# A nanobody against a bacterial gamma-glutamylcyclotransferase

An isoleucine on a strand of bacterial gamma-glutamylcyclotransferase offers a greasy foothold, with a proline beside it and helices nearby. The starting nanobody rests several side chains on it. All structures and binding outcomes here are computed predictions, not experimental measurements.

Target sequence, possibly one domain of the protein: MKYFAYGSNMSVARLQERVPGAIPKGLFTLKGHSLKFHKVSNDGSGKCDCQFTGNCKDDVFGALFEIQEEDEAKLDRFEGYVHGYDKKTVTVSNCKDESFKAIMYFATKTDPSLQPYSWYMHHVIYGATEIGVPDDYLEFLRSVKCIDDPNTKREKRELAIYGSDTVDPIENL

Starting nanobody: QVQLVESGGGLVQAGGSLRLSCAASGFTFRAIAEAWYRQAPGKEREWVAAIITRGGTTKYADSVKGRFTISRDNAKNTVYLQMNSLKPEDTAVYYCYVFSRNPYWGQGTQVTVSA

Folding the sequences together gives this model.
């Protein structure tokens, strides 16, 4: 089955901790939706939401993953399904006009005054870079106002999965 | 230019073995995921085995668990699929898949397992 990630789960390293063996399928677009950072979370911050707008000019870029059907229950637990997120089936497409049906999580509890933590935005930007979103979209993500997490232990734990890893070009092929 | 070159396909009797190879070249970014897919006549392409290189995770479709082994040689930038105890239902075109910022597909190699 297919899963469309538009937030922190675009990072393969982060998604592997939750759904081991999820296979990245690359950059896809969801039309008629807008990316927001207003999903209410238990840590007091805003998280990504893919908000339906119905406007054909609104696009969200994300990563498509191939997952097993048994992995959906793991995603439901990590996304907090029925506790601030719900899920739906969407059709996503790429620049080669390939389209797939995929599950996607969307916020059911929102507060537009919330801001994401800087470590959360690090996951989003890392994943977006990894799949090669357009430069304008990446610049948009980098411009999102974020706040420091007062829980410095949580920040260190969240970022530890990257270690010295980078999404840099291969210098010695 | 990115290239994926598959080899090792052919005709084999049921219970036999084959080793598929996928030599990768021309990538600008590190490979994040490497996989084998297969497509039988009149069927959709299906996932067989994967390596997620950032975590070293290997995963297999239930139909091939215990019979197939995916591996890689980092020095040769090559991915392998060792196929043991082959069955007629394993007959398909086998495709190498690499994700490195973009998805890339090989041309495919035919595997035919005779009864």
């Amino acid at each position: 089955m297919k899963y469309f990630a538009y937030g922190s789960n675009m990072s393969v390293a982060r998604l592997q901790e939750r759904v081991p063996g999820a296979i990245p399928k690359g950059l896809f677009t969801l039309k008629g939706h807008s990316l927001k950072f207003h999903k209410v979370s238990n840590d007091g911050s805003g998280k990504c939401d893919c908000q339906f707008t119905g406007n054909c000019k609104d696009d969200v870029f994300g990563a498509l993953f191939e997952i097993q059907e048994e992995d959906e229950a793991k995603l439901d637990r990590f996304e907090g399904y029925v506790h601030g997120y719900d899920k739906k089936t969407v059709t996503v497409s790429n620049c080669k006009d390939e389209s797939f049906k995929a599950i996607m999580y969307f916020a059911t509890k929102t507060d537009p005054s919330l801001q994401p933590y800087s470590w959360y935005m690090h996951h989003v930007i890392y994943g977006a870079t990894e799949i090669g979103v357009p430069d304008d979209y990446l610049e948009f993500l980098r411009s999102v106002k974020c706040i420091d997490d007062p829980n410095t232990k949580r920040e260190k734990r969240e970022l530890a999965i990257y270690g010295s890893d980078t999404v840099d070009p291969i210098e010695n092929l | 230019q990115v290239q994926l070159v598959e080899s090792g396909g052919g005709l084999v009797q049921a219970g036999g073995s084959l080793r598929l190879s996928c030599a990768a070249s021309g990538f600008t970014f590190r490979a994040i995921a490497e996989a084998w897919y297969r497509q039988a006549p009149g069927k959709e392409r299906e996932w067989v085995a994967a390596i997620i290189t950032r975590g070293g995770t290997t995963k297999y479709a239930d139909s091939v668990k215990g019979r197939f082994t995916i591996s890689r040689d980092n020095a040769k930038n090559t991915v392998y699929l060792q196929m043991n105890s082959l069955k007629p239902e394993d007959t398909a075109v086998y495709y190498c898949y690499v994700f490195s910022r973009n998805p890339y597909w090989g041309q495919g190699t035919q595997v035919t397992v005779s009864a």

Residues are numbered sequentially along each chain, not by an antibody scheme. Every replacement is in the binder, and the starting design is the first running best.

## 1. I52L and R54N

In the binder's CDR2, Ile52 lies against target Gln16 and Ile23, while Arg54 touches and hydrogen-bonds to target Tyr126. What happens with leucine and asparagine in their places?

The modelled interaction gets much weaker, and the variant cannot be placed reliably. Altered branching and a shorter polar side chain may both disturb the fit, but their effects cannot be separated here.

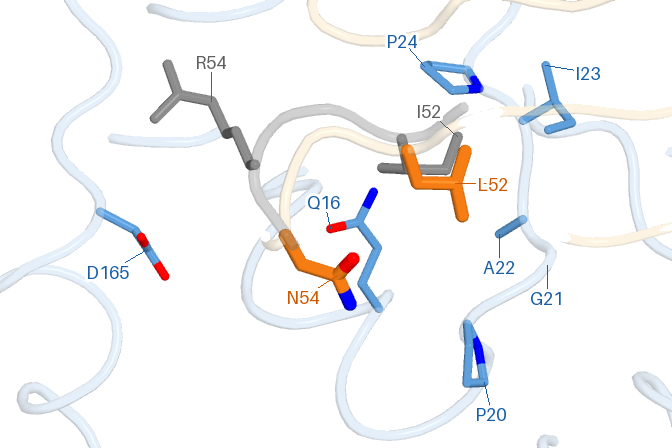
I52L and R54N near target Gln16, Ile23 and Asp165, with old side chains gray, new ones orange and target residues blue. The close-ups each come from a single predicted structure, whose polar contacts are dashed; the text goes by what most predictions agree on, which may be fewer bonds.

## 2. F29Y

Binder Phe29, in CDR1, grazes target Asp168 and Ile170. What does adding a hydroxyl do?

The replacement is predicted to be harmful. Tyr29 settles against target Ile170 and Asn172, but the binder shifts: its Trp47 leaves target Ile23, and its Phe99 leaves target Ile131. The peripheral gain probably costs more valuable hydrophobic packing.

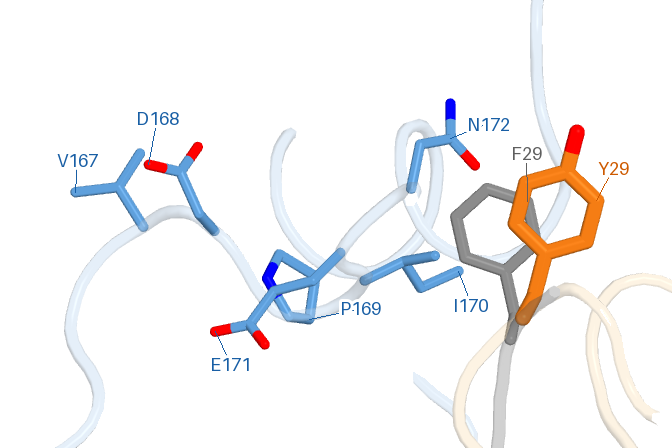
F29Y beside target Asp168, Ile170 and Asn172.

## 3. I52L

How does leucine alone fare in place of binder Ile52, against target Gln16 and Ile23?

It is predicted to be deleterious, leaving no dependable binding position. Leucine is equally hydrophobic but branches farther from the backbone, which may fit poorly in the starting arrangement.

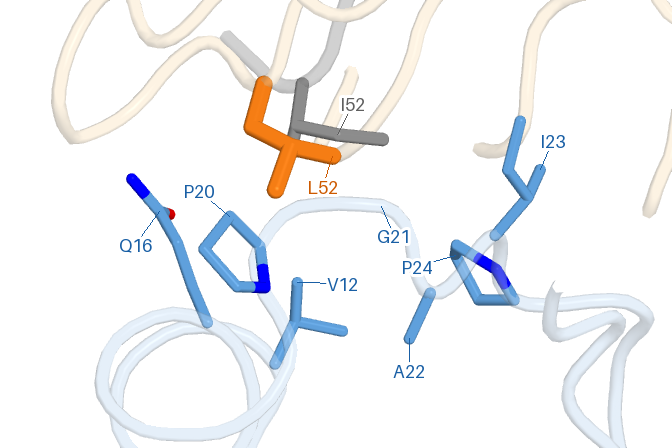
I52L near target Gln16 and Ile23.

## 4. R54I

Binder Arg54 leans on target Tyr126 and hydrogen-bonds to it. Can isoleucine stand in?

The modelled interaction weakens, and the binder's placement becomes uncertain. Isoleucine's side chain cannot form hydrogen bonds, and a polar group may be better suited to this acidic neighborhood.

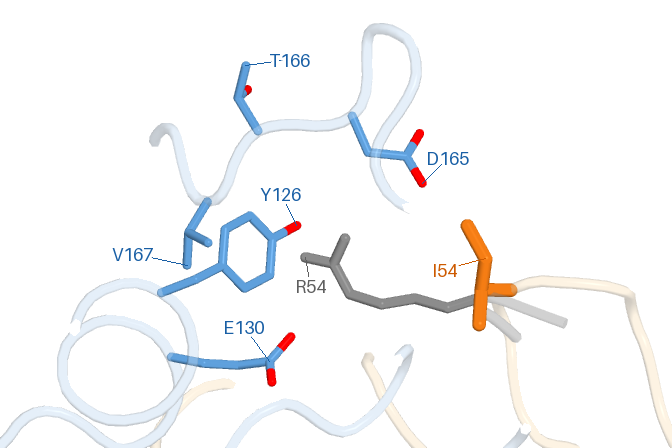
R54I laid onto the earlier pose, near target Tyr126, Glu130 and Asp165.

## 5. Y97D and F99L

In CDR3, binder Tyr97 touches target Ile23 and hydrogen-bonds to the backbone of target Pro24. Binder Phe99 covers target Pro24, Lys25, Gly26 and Ile131. What follows when they become aspartate and leucine?

The pair is predicted to be very harmful, and no trustworthy complex emerges. A charge beside nonpolar surface and the loss of a broad ring are both plausible causes.

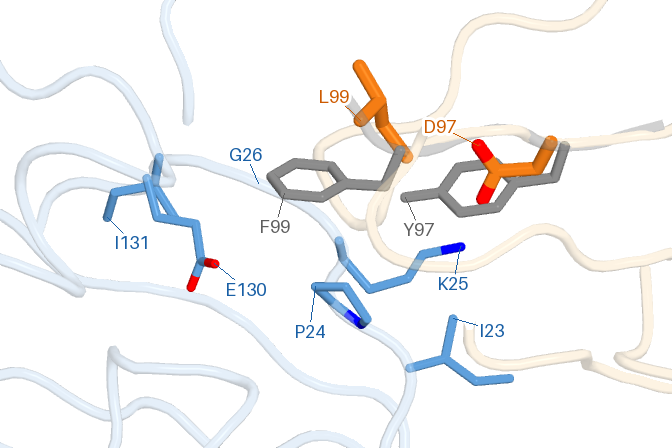
Y97D and F99L laid onto the earlier pose, near target Ile23, Pro24 and Ile131.

## 6. A33L, I52L and R54K

Binder Ala33, in CDR1, touches target Pro24. Binder Ile52 meets target Gln16 and Ile23, and binder Arg54 meets target Tyr126. How do two leucines and a lysine fare together?

The modelled interaction gets stronger, and this variant becomes the running best. The binder repositions, with Leu33 against target Val12 and Gln16, and Leu52 against target Ala13. Its Lys54 touches target Asp165 and forms a salt bridge with target Asp168.

Elsewhere, binder Lys59 pairs with target Glu17, and binder Trp47 trades target Ile23 for Pro20. I52L was unfavorable alone, so its effect seems to depend on its neighbors and the pose. No single replacement can take the credit.

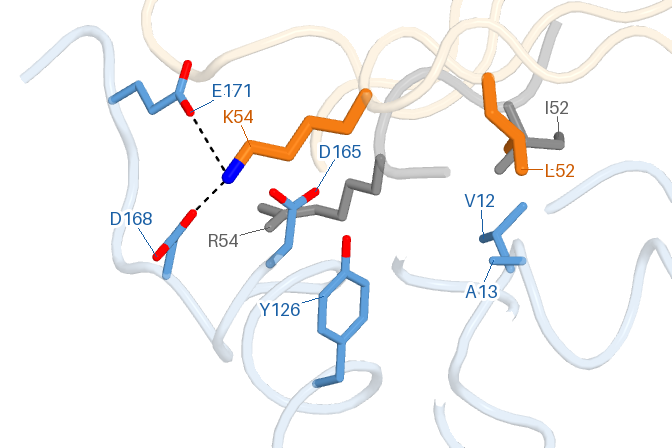
I52L and R54K near target Ala13, Asp165 and Asp168, with the old binder laid onto the new pose.

## 7. Y97T and R101Y

Binder Tyr97 now lies on target Ile23 and Pro24, keeping its hydrogen bond, while Arg101 in CDR3 touches target Gly132. What do threonine and tyrosine do here?

They are predicted to be strongly deleterious, with no reliable docking. Threonine may be too small, or a rigid ring may fit poorly where flexible arginine lay.

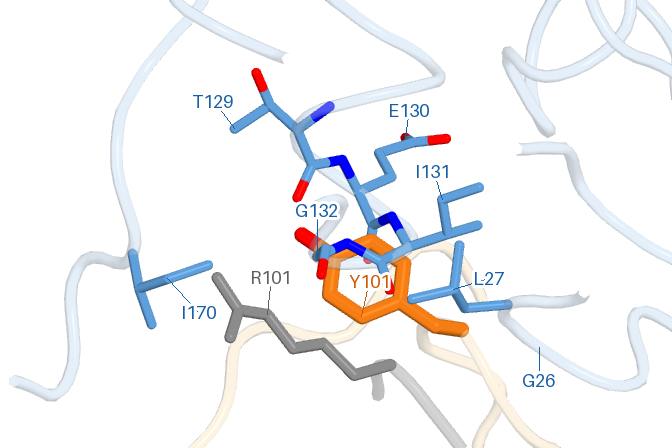
R101Y laid onto the earlier pose, near target Ile131 and Gly132.

## 8. Y97L and F99G

Binder Tyr97 covers target Ile23 and Pro24, and binder Phe99 spans target Val12, Pro24, Gly26 and Ile131. Can leucine and glycine serve?

The modelled interaction becomes far weaker, and the binder finds no convincing position. Glycine removes an entire hydrophobic side chain and loosens the loop, a likely cause that this pair alone cannot establish.

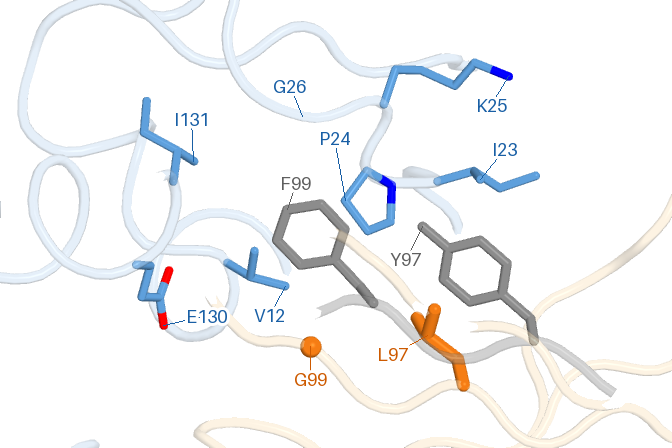
Y97L and F99G near target Val12, Ile23, Pro24 and Ile131.

## 9. T28L, I32R and P103D

In CDR1, binder Thr28 has no lasting target contact, while Ile32 rests on target Val12 and Glu130. Binder Pro103, in CDR3, touches target Lys25. What do leucine, arginine and aspartate bring?

The combination is predicted to be highly harmful, leaving the complex ill-defined. Although both new charges could find opposite charges nearby, arginine may crowd target Val12, and losing proline may relax CDR3.

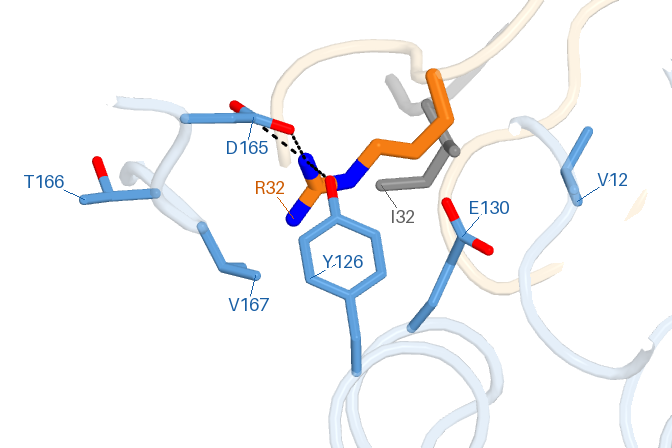
I32R near target Val12, Tyr126 and Glu130.

## 10. R30P and N102D

Binder Arg30, in CDR1, only brushes target Tyr126 and Pro169, and Asn102 in CDR3 has no regular partner. What comes of proline and aspartate?

The pair is predicted to be beneficial and joins the running best. Binder Asp102 forms a salt bridge with target Lys96, while Pro30 holds no lasting contact. The charge pair may help, as may a stiffer CDR1, but neither is tested alone.

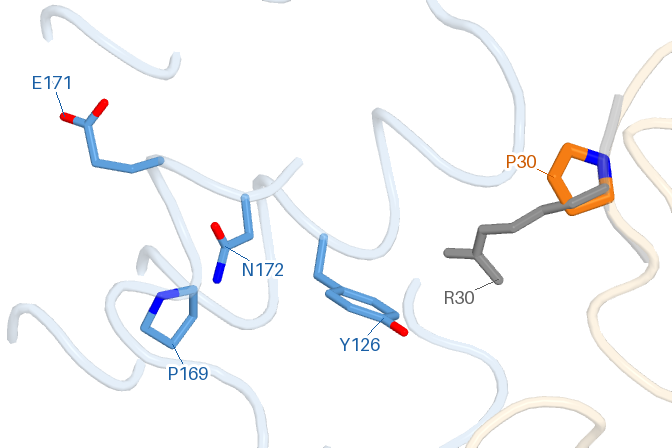
R30P near target Tyr126 and Pro169.

## 11. Y97L

Binder Tyr97 still touches target Ile23 and Pro24 and hydrogen-bonds to the latter's backbone. What does leucine do by itself?

It is predicted to be helpful and is carried forward. Leu97 only skims those residues, but binder Leu33 reaches target Pro24, and framework Tyr37 hydrogen-bonds to the backbone of target Gly21. The smaller side chain may let its neighbors settle. This also points to F99G as the problem in variant 8, although the background has since changed.

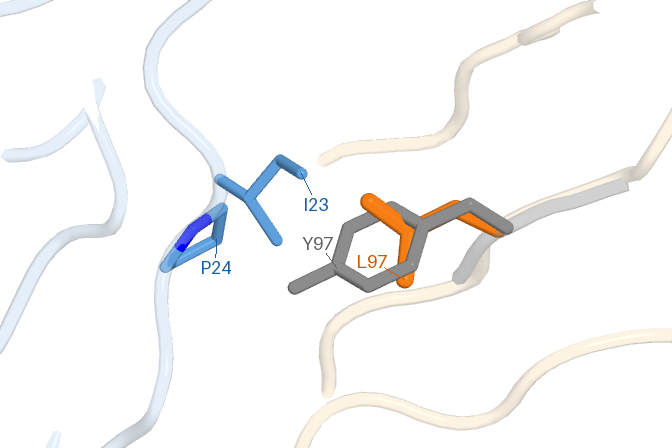
Y97L beside target Ile23 and Pro24.

## 12. T53A and L97Y

Binder Thr53, in CDR2, makes no persistent target contact, and Leu97 lightly touches target Ile23 and Pro24. How do alanine and a restored tyrosine compare?

The modelled interaction gets weaker. Tyr97 regains its packing and hydrogen bond, but binder Tyr37 loses its bond to target Gly21, and Ala53 finds no partner. This mirrors variant 11, suggesting that tyrosine is responsible, though T53A may contribute.

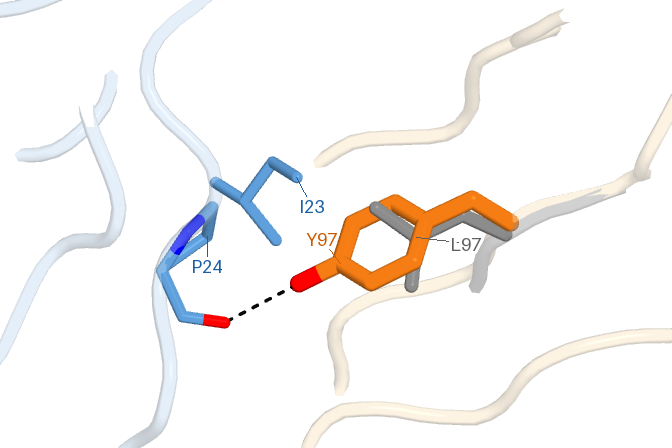
L97Y beside target Ile23 and Pro24.

## 13. I32V and G55T

Binder Ile32 lies against target Val12 and Glu130, while Gly55 in CDR2 has no steady partner. What happens with valine and threonine?

The modelled interaction strengthens, and both enter the running best. Val32 keeps the same contacts, and Thr55 meets target Tyr162. That added packing is a plausible reason, but the smaller valine could also matter.

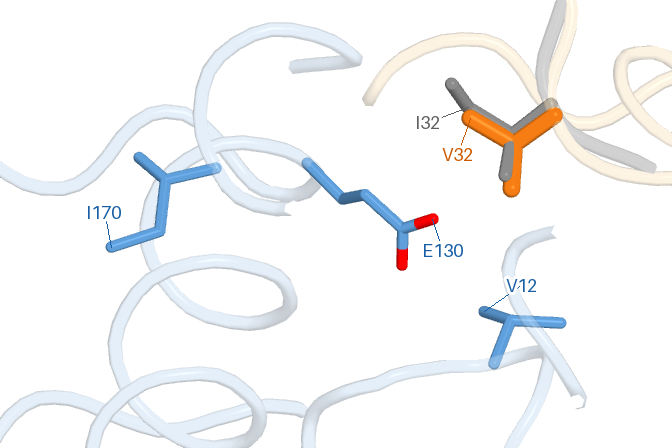
I32V beside target Val12 and Glu130.

## 14. L52F and T55K

Binder Leu52 touches target Ala13, and binder Thr55 touches target Tyr162. What do the larger phenylalanine and lysine do?

They are predicted to be deleterious. Phe52 spreads over target Val12, Ala13 and Gln16, while Lys55 touches target Gly163 and hydrogen-bonds to the backbone of target Ala160. However, position 55 leaves target Tyr162, and binder Val32 loses target Val12. The new contacts apparently fail to repay those losses.

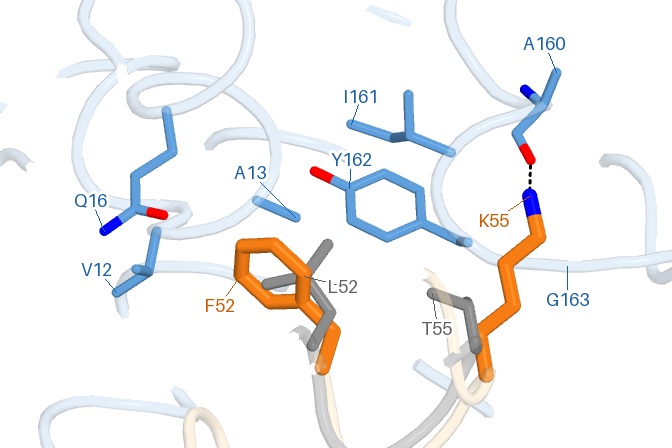
L52F and T55K near target Val12, Ala13, Ala160 and Tyr162.

## 15. K54Q

By now binder Lys54 has only a faint contact with target Tyr126. Does glutamine make a difference?

It is predicted to be roughly neutral, so the running best keeps lysine. Gln54 hydrogen-bonds to target Tyr126, and binder Lys59 gains packing against target Gln16, Glu17 and Pro20. The contacts do not explain why no benefit follows.

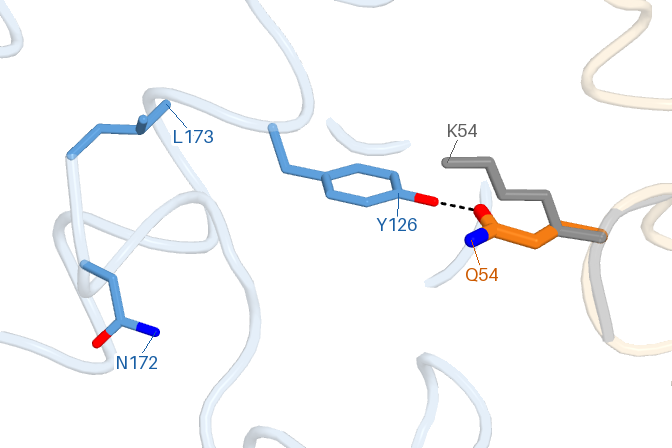
K54Q near target Tyr126.

## 16. L33P and F99Y

Binder Leu33 touches target Val12, Gln16 and Pro24, and binder Phe99 touches target Val12, Pro24 and Gly26. How do proline and tyrosine fare?

The modelled interaction gets much weaker, with no credible placement. Proline may distort the backbone, or the added hydroxyl may be buried without a partner.

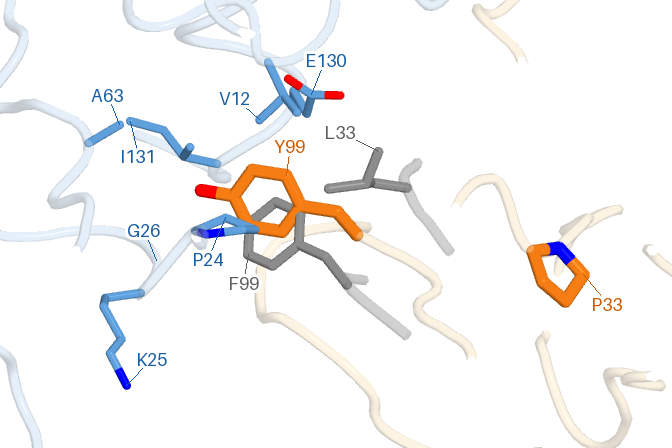
L33P and F99Y near target Val12, Pro24 and Gly26.

## What this target wants

The best design is variant 13, carrying R30P, I32V, A33L, I52L, R54K, G55T, Y97L and N102D. Its interface is confidently modelled, and its predicted interaction is much stronger than at the start.

Final nanobody: QVQLVESGGGLVQAGGSLRLSCAASGFTFPAVLEAWYRQAPGKEREWVAAILTKTGTTKYADSVKGRFTISRDNAKNTVYLQMNSLKPEDTAVYYCLVFSRDPYWGQGTQVTVSA

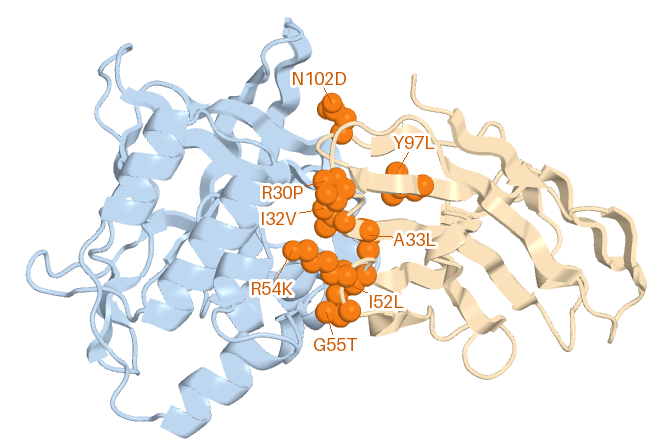
The final complex, with the target pale blue, the binder pale orange and side chains that differ from the start as orange spheres.

The predictions favor a hydrophobic center, with binder Val32, Leu33 and Phe99 around target Val12, and the latter two also on target Pro24. Binder Leu52 meets target Ala13, while framework Tyr37, Trp47 and Trp105 line the stretch from target Pro20 to Ile23. At binder position 97, leucine is preferred to tyrosine, apparently letting Tyr37 bond to the target backbone.

Around this center, the favored design pairs binder Lys59 with target Glu17 and binder Asp102 with target Lys96, and rests compact Thr55 on target Tyr162. Binder position 54 accepts lysine or glutamine.

The predictions discourage tyrosine at binder position 29 and, in the starting pose, isoleucine at 54. They also warn against replacing Phe99, putting charge at 32 or 97, proline at 33, or extra bulk at 52 and 55, though these appear only in combinations. A new contact is best judged alongside whatever it displaces.